# Designing a minibinder against a PepSY domain-containing protein

Target, a PepSY domain-containing protein: MKKKMFVLSLGAGALMLAAHAASAQSRNCAEHSQVVERLADRWGESRQSMGLAANNSVIEVFASLETGTWTITVTEPGGPTCLVASGQAYQVLAEALPNTDAPA

Starting binder: SEEFLKALLRSPNFPAEFIRFAKLVDIFSGLSDEEQIRFFEELARMAERLGYPERAEFIRRVIDRIRAS

Computed backbone of the complex, before any changes:
């Protein structure tokens, strides 16, 4: 009786540990090549754009045009690549800059 | 925690929030593919118990992706 309850607790405990580890990952960061490769291979997300921030961190935007899912990462110089945002409904835009001065 | 998972499964933005969560598990948790599959199978069953069969199916598509890779 206690052995069966103990086994069930261990199964539930493993599920809770896995969920806790994933949710408690305070720095969601890994080596750049690992992040890029996994996003491409499992999640179908390829790099769409990139930019350099004032502190020389690189911001990269990845997206799947098939699913519309997207990921934004930040990589500090010499440091790991960290996931900072993710979502869906990714859209490619080609908007011109807002300019209301010209008519005058 | 189980409360976190229930909140995730009930999220109004479930597809996006689940995909973010699944990416975090895949890339940053250190879990093997087999461990991820077992975890997501339990999560899909929880979604069914909470009354979200479409969300359970969405989770199972991610499981299929893990199995295929």
């Amino acid at each position: 009786m206690k052995k069966k309850m103990f086994v069930l607790s261990l199964g539930a405990g493993a599920l809770m540990l896995a969920a806790h580890a994933a949710s408690a990952q305070s720095r969601n960061c890994a080596e750049h090549s690992q992040v890029v490769e996994r996003l491409a291979d499992r999640w179908g997300e390829s790099r769409q754009s990139m930019g350099l921030a004032a502190n020389n961190s690189v911001i990269e935007v990845f997206a799947s045009l098939e699913t519309g899912t997207w990921t934004i990462t930040v990589t500090e110089p010499g440091g790991p690549t960290c996931l900072v945002a993710s979502g869906q409904a990714y859209q490619v835009l080609a908007e011109a800059l807002p300019n209301t001065d010209a008519p005058a | 925690s189980e409360e976190f998972l229930k909140a995730l499964l009930r999220s109004p933005n479930f597809p996006a929030e689940f995909i973010r969560f699944a990416k975090l598990v895949d890339i940053f948790s250190g879990l093997s593919d087999e461990e991820q599959i077992r975890f997501f199978e339990e999560l899909a069953r929880m979604a069914e118990r909470l009354g979200y069969p479409e969300r359970a199916e969405f989770i199972r598509r991610v499981i299929d992706r893990i199995r295929a890779s």

Every complex here is a computed model, and every binding outcome is a prediction rather than a measurement.

## Design 1

Q: Binder R20 rests against target S86, while R65 and S69 contact target R42. Does R20→N/R65→F/S69→I increase or decrease predicted binding?

A: It decreases sharply, and no reliable placement emerges. Isoleucine cannot make serine's side-chain hydrogen bond to R42, but any of the substitutions could be responsible. The starting binder remains the working design.

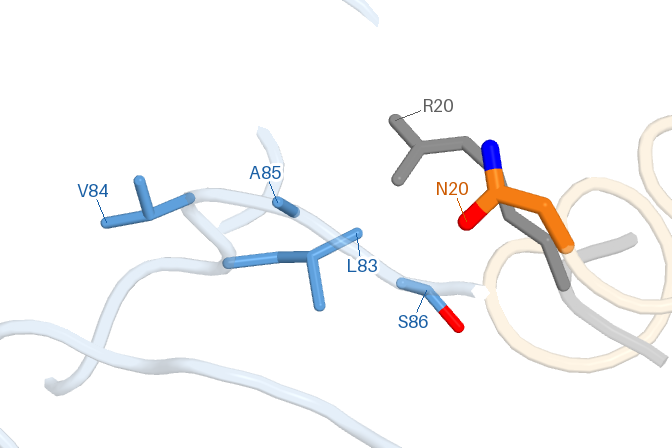
R20→N near target L83, V84, A85 and S86, with the old side chain gray, the new one orange and target residues blue. In every panel, a dashed line is a polar contact in that particular model; some don't hold up in repeat predictions, and the text doesn't count them.

## Design 2

Q: Binder Q36, in helix 3, grazes target R42. Does Q36→Y gain or lose predicted affinity?

A: It loses affinity. Tyrosine only brushes target W43, the binder shifts, and its S69 loses the hydrogen bond to target R42. The ring may disturb the fit while adding little contact.

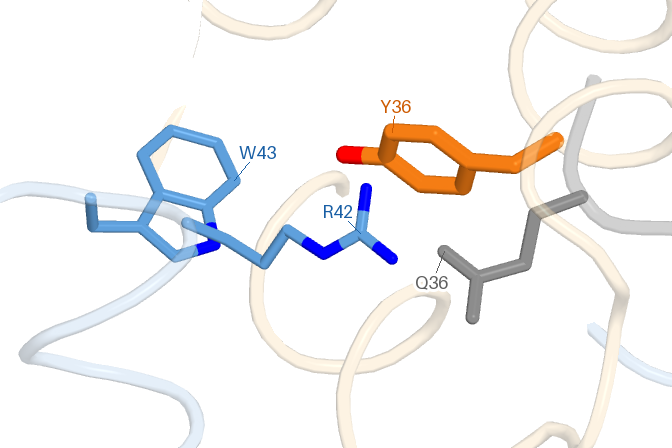
Q36→Y beside target R42 and W43.

## Design 3

Q: Binder I66, in helix 4, leans on target R42. In short, what is the expected effect of I66→M?

A: It is expected to diminish binding. Methionine still meets R42, but the binder moves and its F39 leaves target A18. Compact, branched isoleucine may hold the arrangement better.

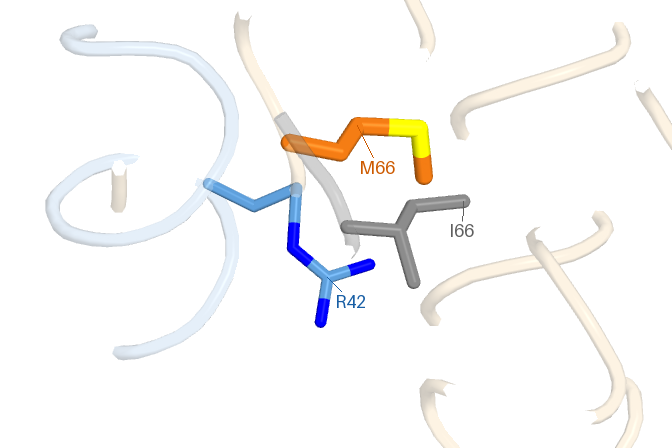
I66→M beside target R42.

## Design 4

Q: Binder A16 touches target Q88, F28 covers target N28, C29, A30 and L83, and D33 pairs with target R42. How does A16→L/F28→Q/D33→Y affect modelled binding strength?

A: It falls steeply, with no dependable complex. Removing an aromatic ring and a salt bridge together is plausibly costly, though their effects cannot be separated.

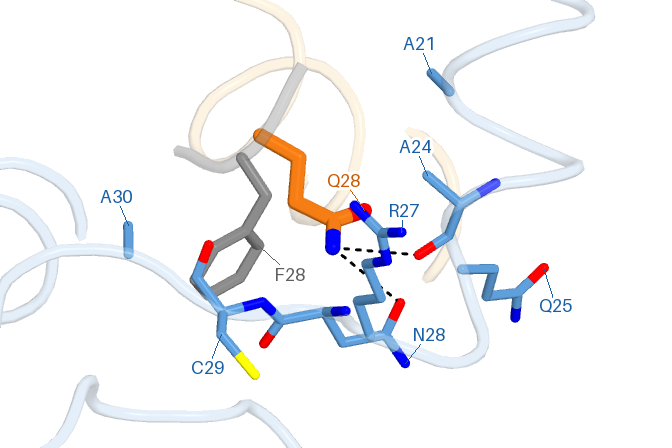
F28→Q near target Q25, N28, C29 and A30.

## Design 5

Q: Binder A16 and F28 sit as before, and F39 lies against target L15 and A18. Is predicted binding increased or decreased by A16→I/F28→L/F39→N?

A: Decreased. In a shifted complex, I16 adds target G87 and N39 hydrogen-bonds to the backbone of target G11, but L28 keeps only target N28. Losing broad aromatic coverage probably outweighs the gains.

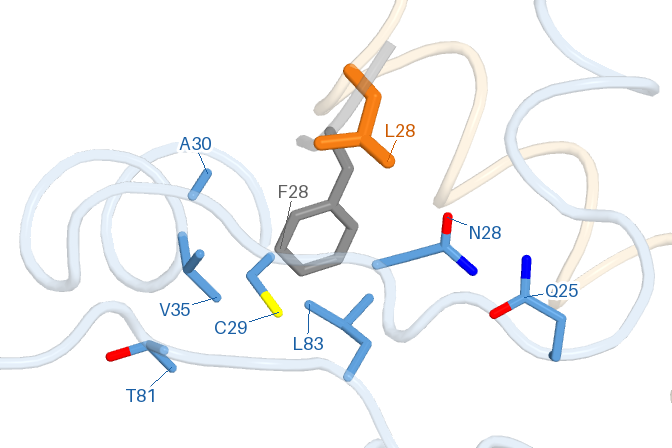
F28→L near target N28, C29, A30 and L83.

## Design 6

Q: Binder D26, in helix 2, forms salt bridges with target R38 and R42 and a hydrogen bond with target W43. Does D26→K gain or lose computed affinity?

A: It loses a great deal, and the binder finds no convincing position. The likely cause is a positive charge facing arginines that previously had an acidic partner.

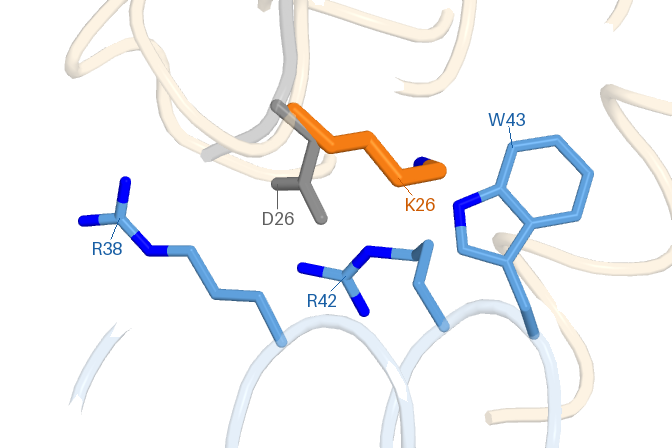
D26→K beside target R38, R42 and W43.

## Design 7

Q: Binder R20 touches target S86, V25 skims target A22, and I27 nestles among target V35, R38 and L39. What should we expect from R20→T/V25→Y/I27→S?

A: Much weaker predicted binding. The binder shifts, T20 hydrogen-bonds to the backbone of target S86, and Y25 finds no lasting partner. S27 hardly reaches the target, making lost hydrophobic contact a likely contributor.

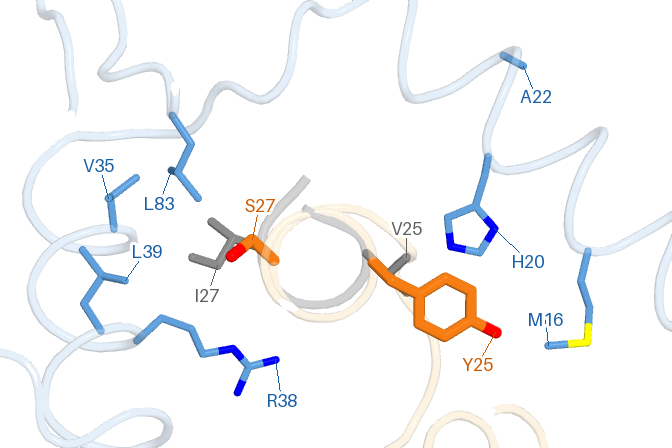
I27→S/V25→Y near target A22, V35, R38 and L39.

## Design 8

Q: Binder D33 makes a salt bridge with target R42. What does D33→E do to predicted binding strength?

A: It decreases. The salt bridge survives, and binder S69 even gains contact with R42, so the contacts do not explain the loss.

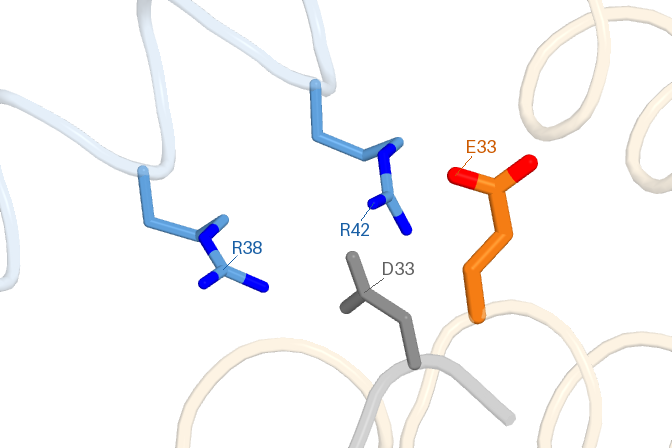
D33→E beside target R38 and R42.

## Design 9

Q: Binder V62, in helix 4, only just reaches target W43. Would you classify predicted binding after V62→F as increased or decreased?

A: Increased. Phenylalanine settles against target R42 and W43, while binder I19 trades W43 for target Q88. The ring probably fills space that valine left open, and it suits both flat side chains. This becomes the working design.

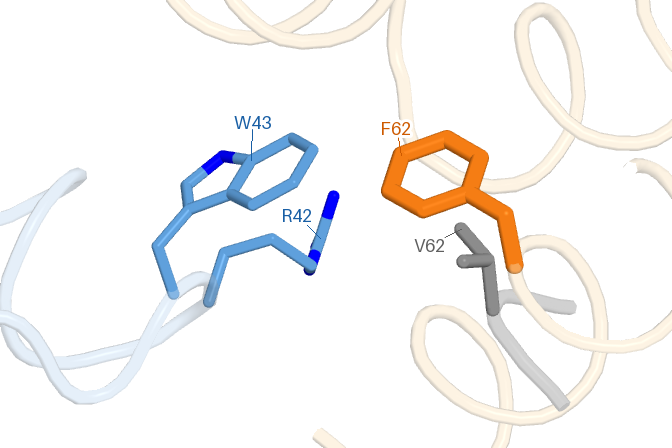
V62→F beside target R42 and W43.

## Design 10

Q: Binder F62 now rests on target R42 and W43. Does F62→D gain or lose modelled affinity?

A: It loses affinity. Aspartate merely grazes W43 and forms no salt bridge with R42. This position appears to reward size and nonpolar surface, so F62 stays.

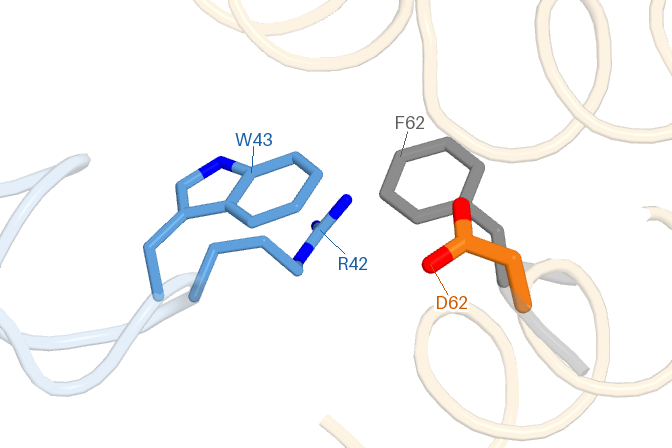
F62→D beside target R42 and W43.

## Design 11

Q: Binder E2 has no stable partner, A22 touches target W43, and V25 touches target A21. Briefly, what is expected of E2→R/A22→K/V25→L?

A: It is expected to diminish binding greatly. R2 stays unengaged, K22 keeps target W43, and L25 moves to target A18. The binder shifts, and its R20 and K23 both lose target S86. Crowding at position 22 is one possible cause.

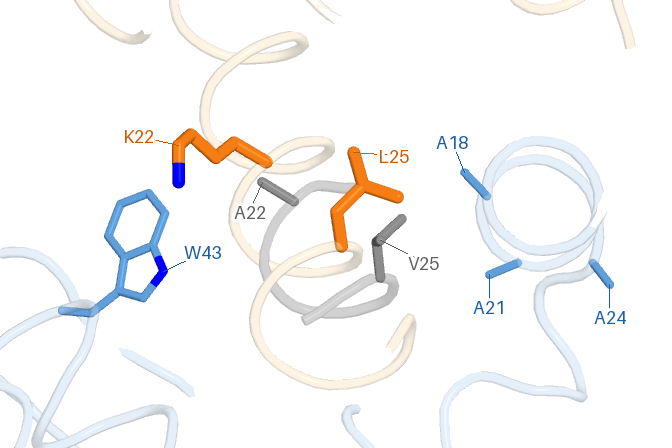
A22→K/V25→L near target A18, A21, A24 and W43.

## Design 12

Q: Binder I27 sits among target V35, R38 and L39, and F28 spans target R27 through A30, plus V35 and L83. The binder's own R38 brushes target L17. How does I27→F/F28→M/R38→K affect predicted binding strength?

A: It drops sharply. The complex shifts, F27 exchanges target V35 for L83, M28 retains only target N28, and K38 has no steady partner. Hydrophobic character alone seems insufficient, and shape probably matters too.

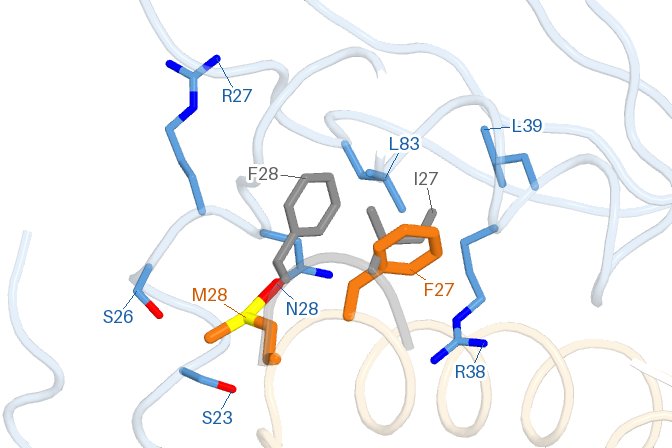
F28→M/I27→F near target N28, R38, L39 and L83.

## Design 13

Q: Binder K23 lies along target W43, pairs with E45, and hydrogen-bonds to T71, S86 and the W70 backbone. Does K23→V increase or decrease computed binding?

A: It decreases greatly. Valine keeps only W43, and the binder moves. Lysine's long chain and charged tip apparently anchor a polar network that valine cannot join.

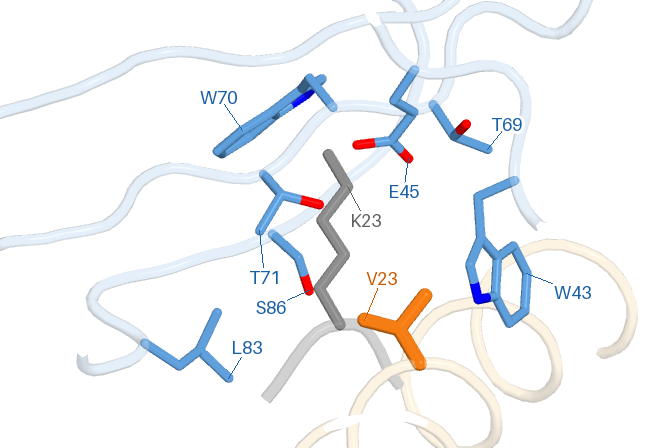
K23→V near target W43, E45, W70, T71 and S86.

## Design 14

Q: Binder E2 is unengaged, P15 skims target Q88, and F21 skims target A21. Does E2→A/P15→D/F21→L gain or lose predicted affinity?

A: It gains affinity and becomes the working design. The binder shifts, A2 brushes target L15, D15 still skims target Q88, and L21 has no lasting contact. These contacts do not explain the gain, and no single substitution can be credited.

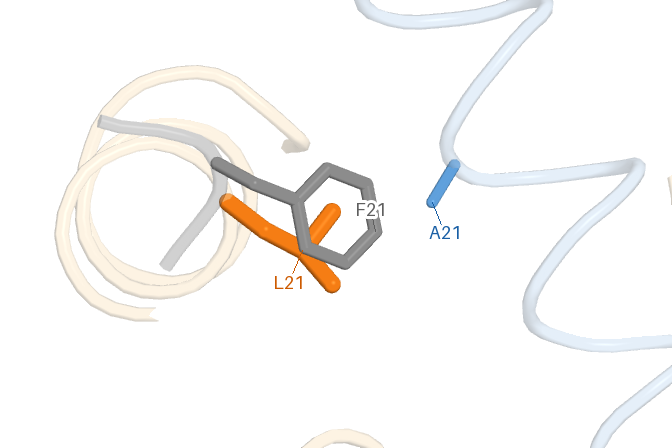
F21→L near target A21.

## Design 15

Q: Binder I19 touches target T69 and Q88, I27 contacts target V35, R38 and L39, and loop residue L31 has no regular partner. What is the expected effect of I19→S/I27→E/L31→Q?

A: Binding is expected to weaken severely. The binder docks differently: S19 disengages, E27 pairs with target R42, and Q31 hydrogen-bonds to target R27 and N28. The new polar contacts apparently cannot replace the hydrophobic ones.

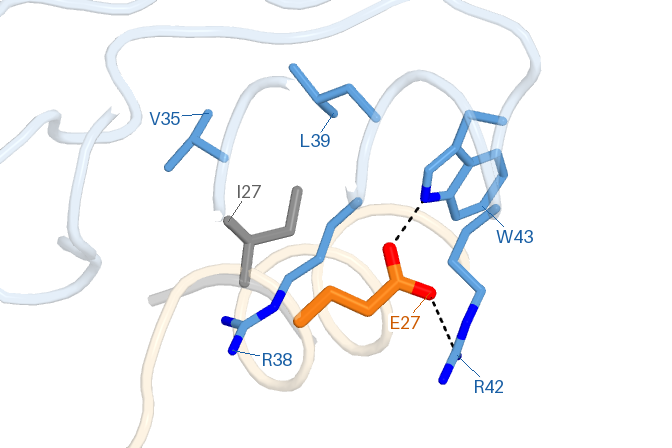
I27→E near target V35, R38, L39 and R42.

## Design 16

Q: Binder D15 grazes target Q88, L24 rests on target N28 and L83, and E42 brushes target L10 and A14. What does D15→E/L24→R/E42→Q do to modelled binding strength?

A: It decreases. E15 and Q42 remain peripheral, while R24 trades target N28 for a hydrogen bond to the backbone of target S23. The binder shifts, and its K23 loses the bond to target S86. A charge beside target L83 may be unwelcome.

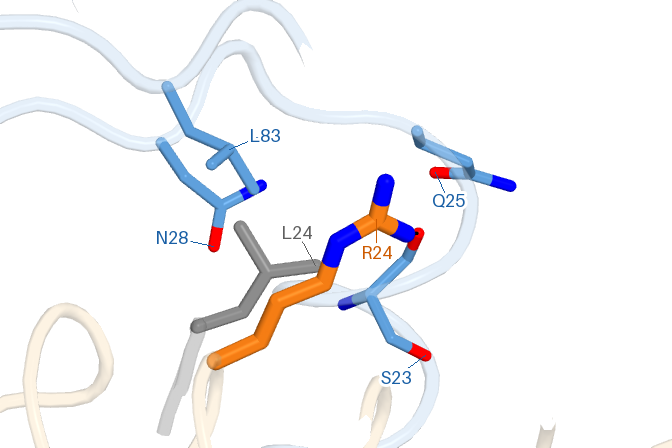
L24→R near target S23, Q25, N28 and L83.

## Design 17

Q: Binder L24 still contacts target N28 and L83. Is predicted binding increased or decreased by L24→I?

A: Increased. Isoleucine keeps both contacts and adds target A21 and A22, while binder R20 regains target S86. Branching closer to the backbone probably fits this largely nonpolar patch better. This becomes the working design.

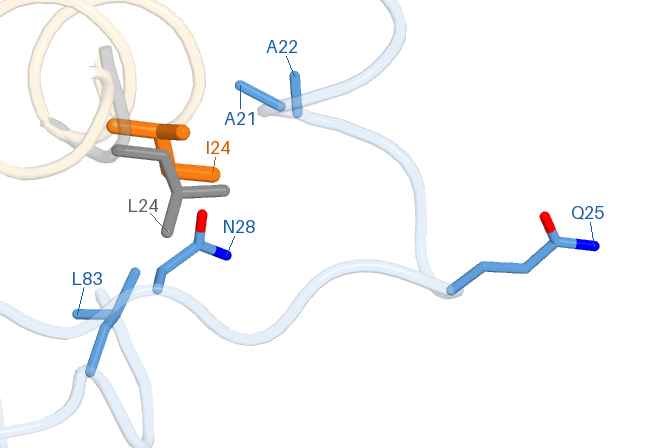
L24→I near target A21, A22, N28 and L83.

## Design 18

Q: Binder I66 lies against target R42. Does I66→Y gain or lose computed affinity?

A: It loses heavily. Tyrosine still touches R42, but binder D26 no longer nestles against target R38 and R42. Together with the methionine result, this suggests that longer side chains here disturb their surroundings.

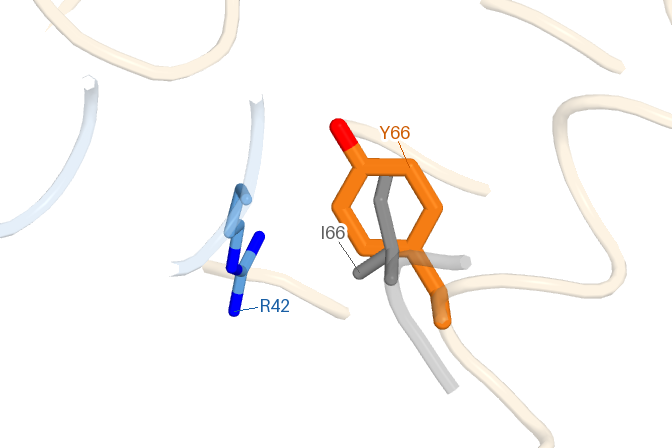
I66→Y beside target R42.

## Design 19

Q: Binder L5 touches target L15, I27 sits among target V35, R38 and L39, and Q36 skims target R38 and R42. What do you expect from L5→Y/I27→N/Q36→W?

A: Far weaker predicted binding. Y5 hydrogen-bonds to the backbone at target M16 and H20, W36 stays marginal, and N27 only grazes its neighbours. Lost hydrophobic contact at position 27 is again a suspect, though it is not isolated.

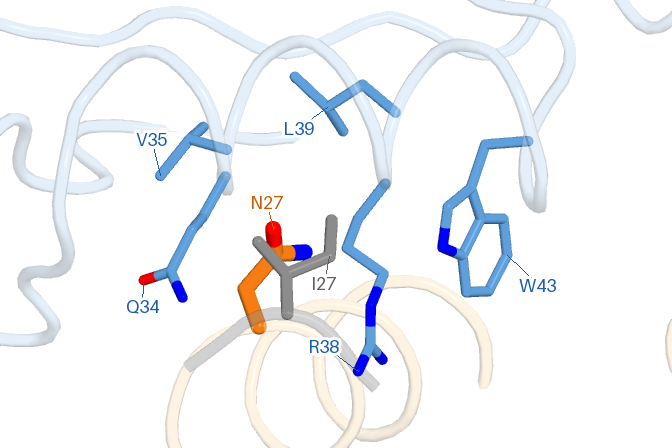
I27→N near target Q34, V35, R38 and L39.

## The resulting binder

Design 17 is the best overall, carrying E2→A/P15→D/F21→L/L24→I/V62→F. Its interface is modelled with confidence, and it is predicted to bind far better than the starting binder.

Final sequence: SAEFLKALLRSPNFDAEFIRLAKIVDIFSGLSDEEQIRFFEELARMAERLGYPERAEFIRRFIDRIRAS

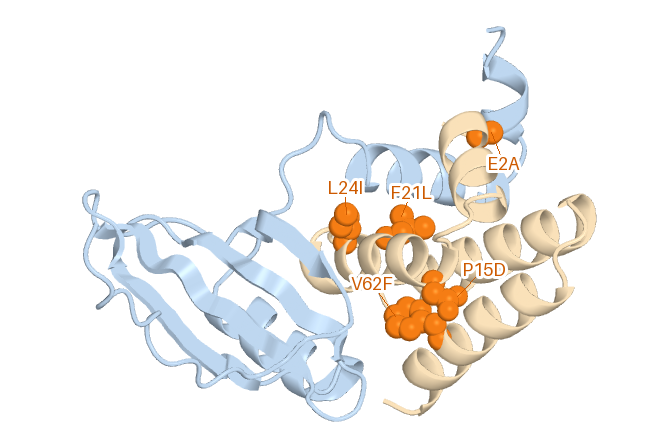
The final complex, with the target pale blue, the binder pale orange and side chains that differ from the start as orange spheres.

## What this target wants

The predictions favor an interface centred on binder helix 2. Position 23 wants lysine, reaching target E45, W70, T71 and S86. Position 26 wants aspartate, facing target R38, R42 and W43. Isoleucine suits position 24, between target A21, A22, N28 and L83. Binder I27 and F28 appear to supply close-fitting hydrophobic cover for target V35, L39 and L83, although they were changed only alongside other residues.

Around target R42 and W43, the models prefer an aromatic ring at binder position 62, compact isoleucine at 66, and aspartate over glutamate at 33.

They disfavor reversing the charge at 26, removing the lysine at 23, lengthening 66, adding a ring at 36 and, less certainly, making 24, 27 or 28 polar.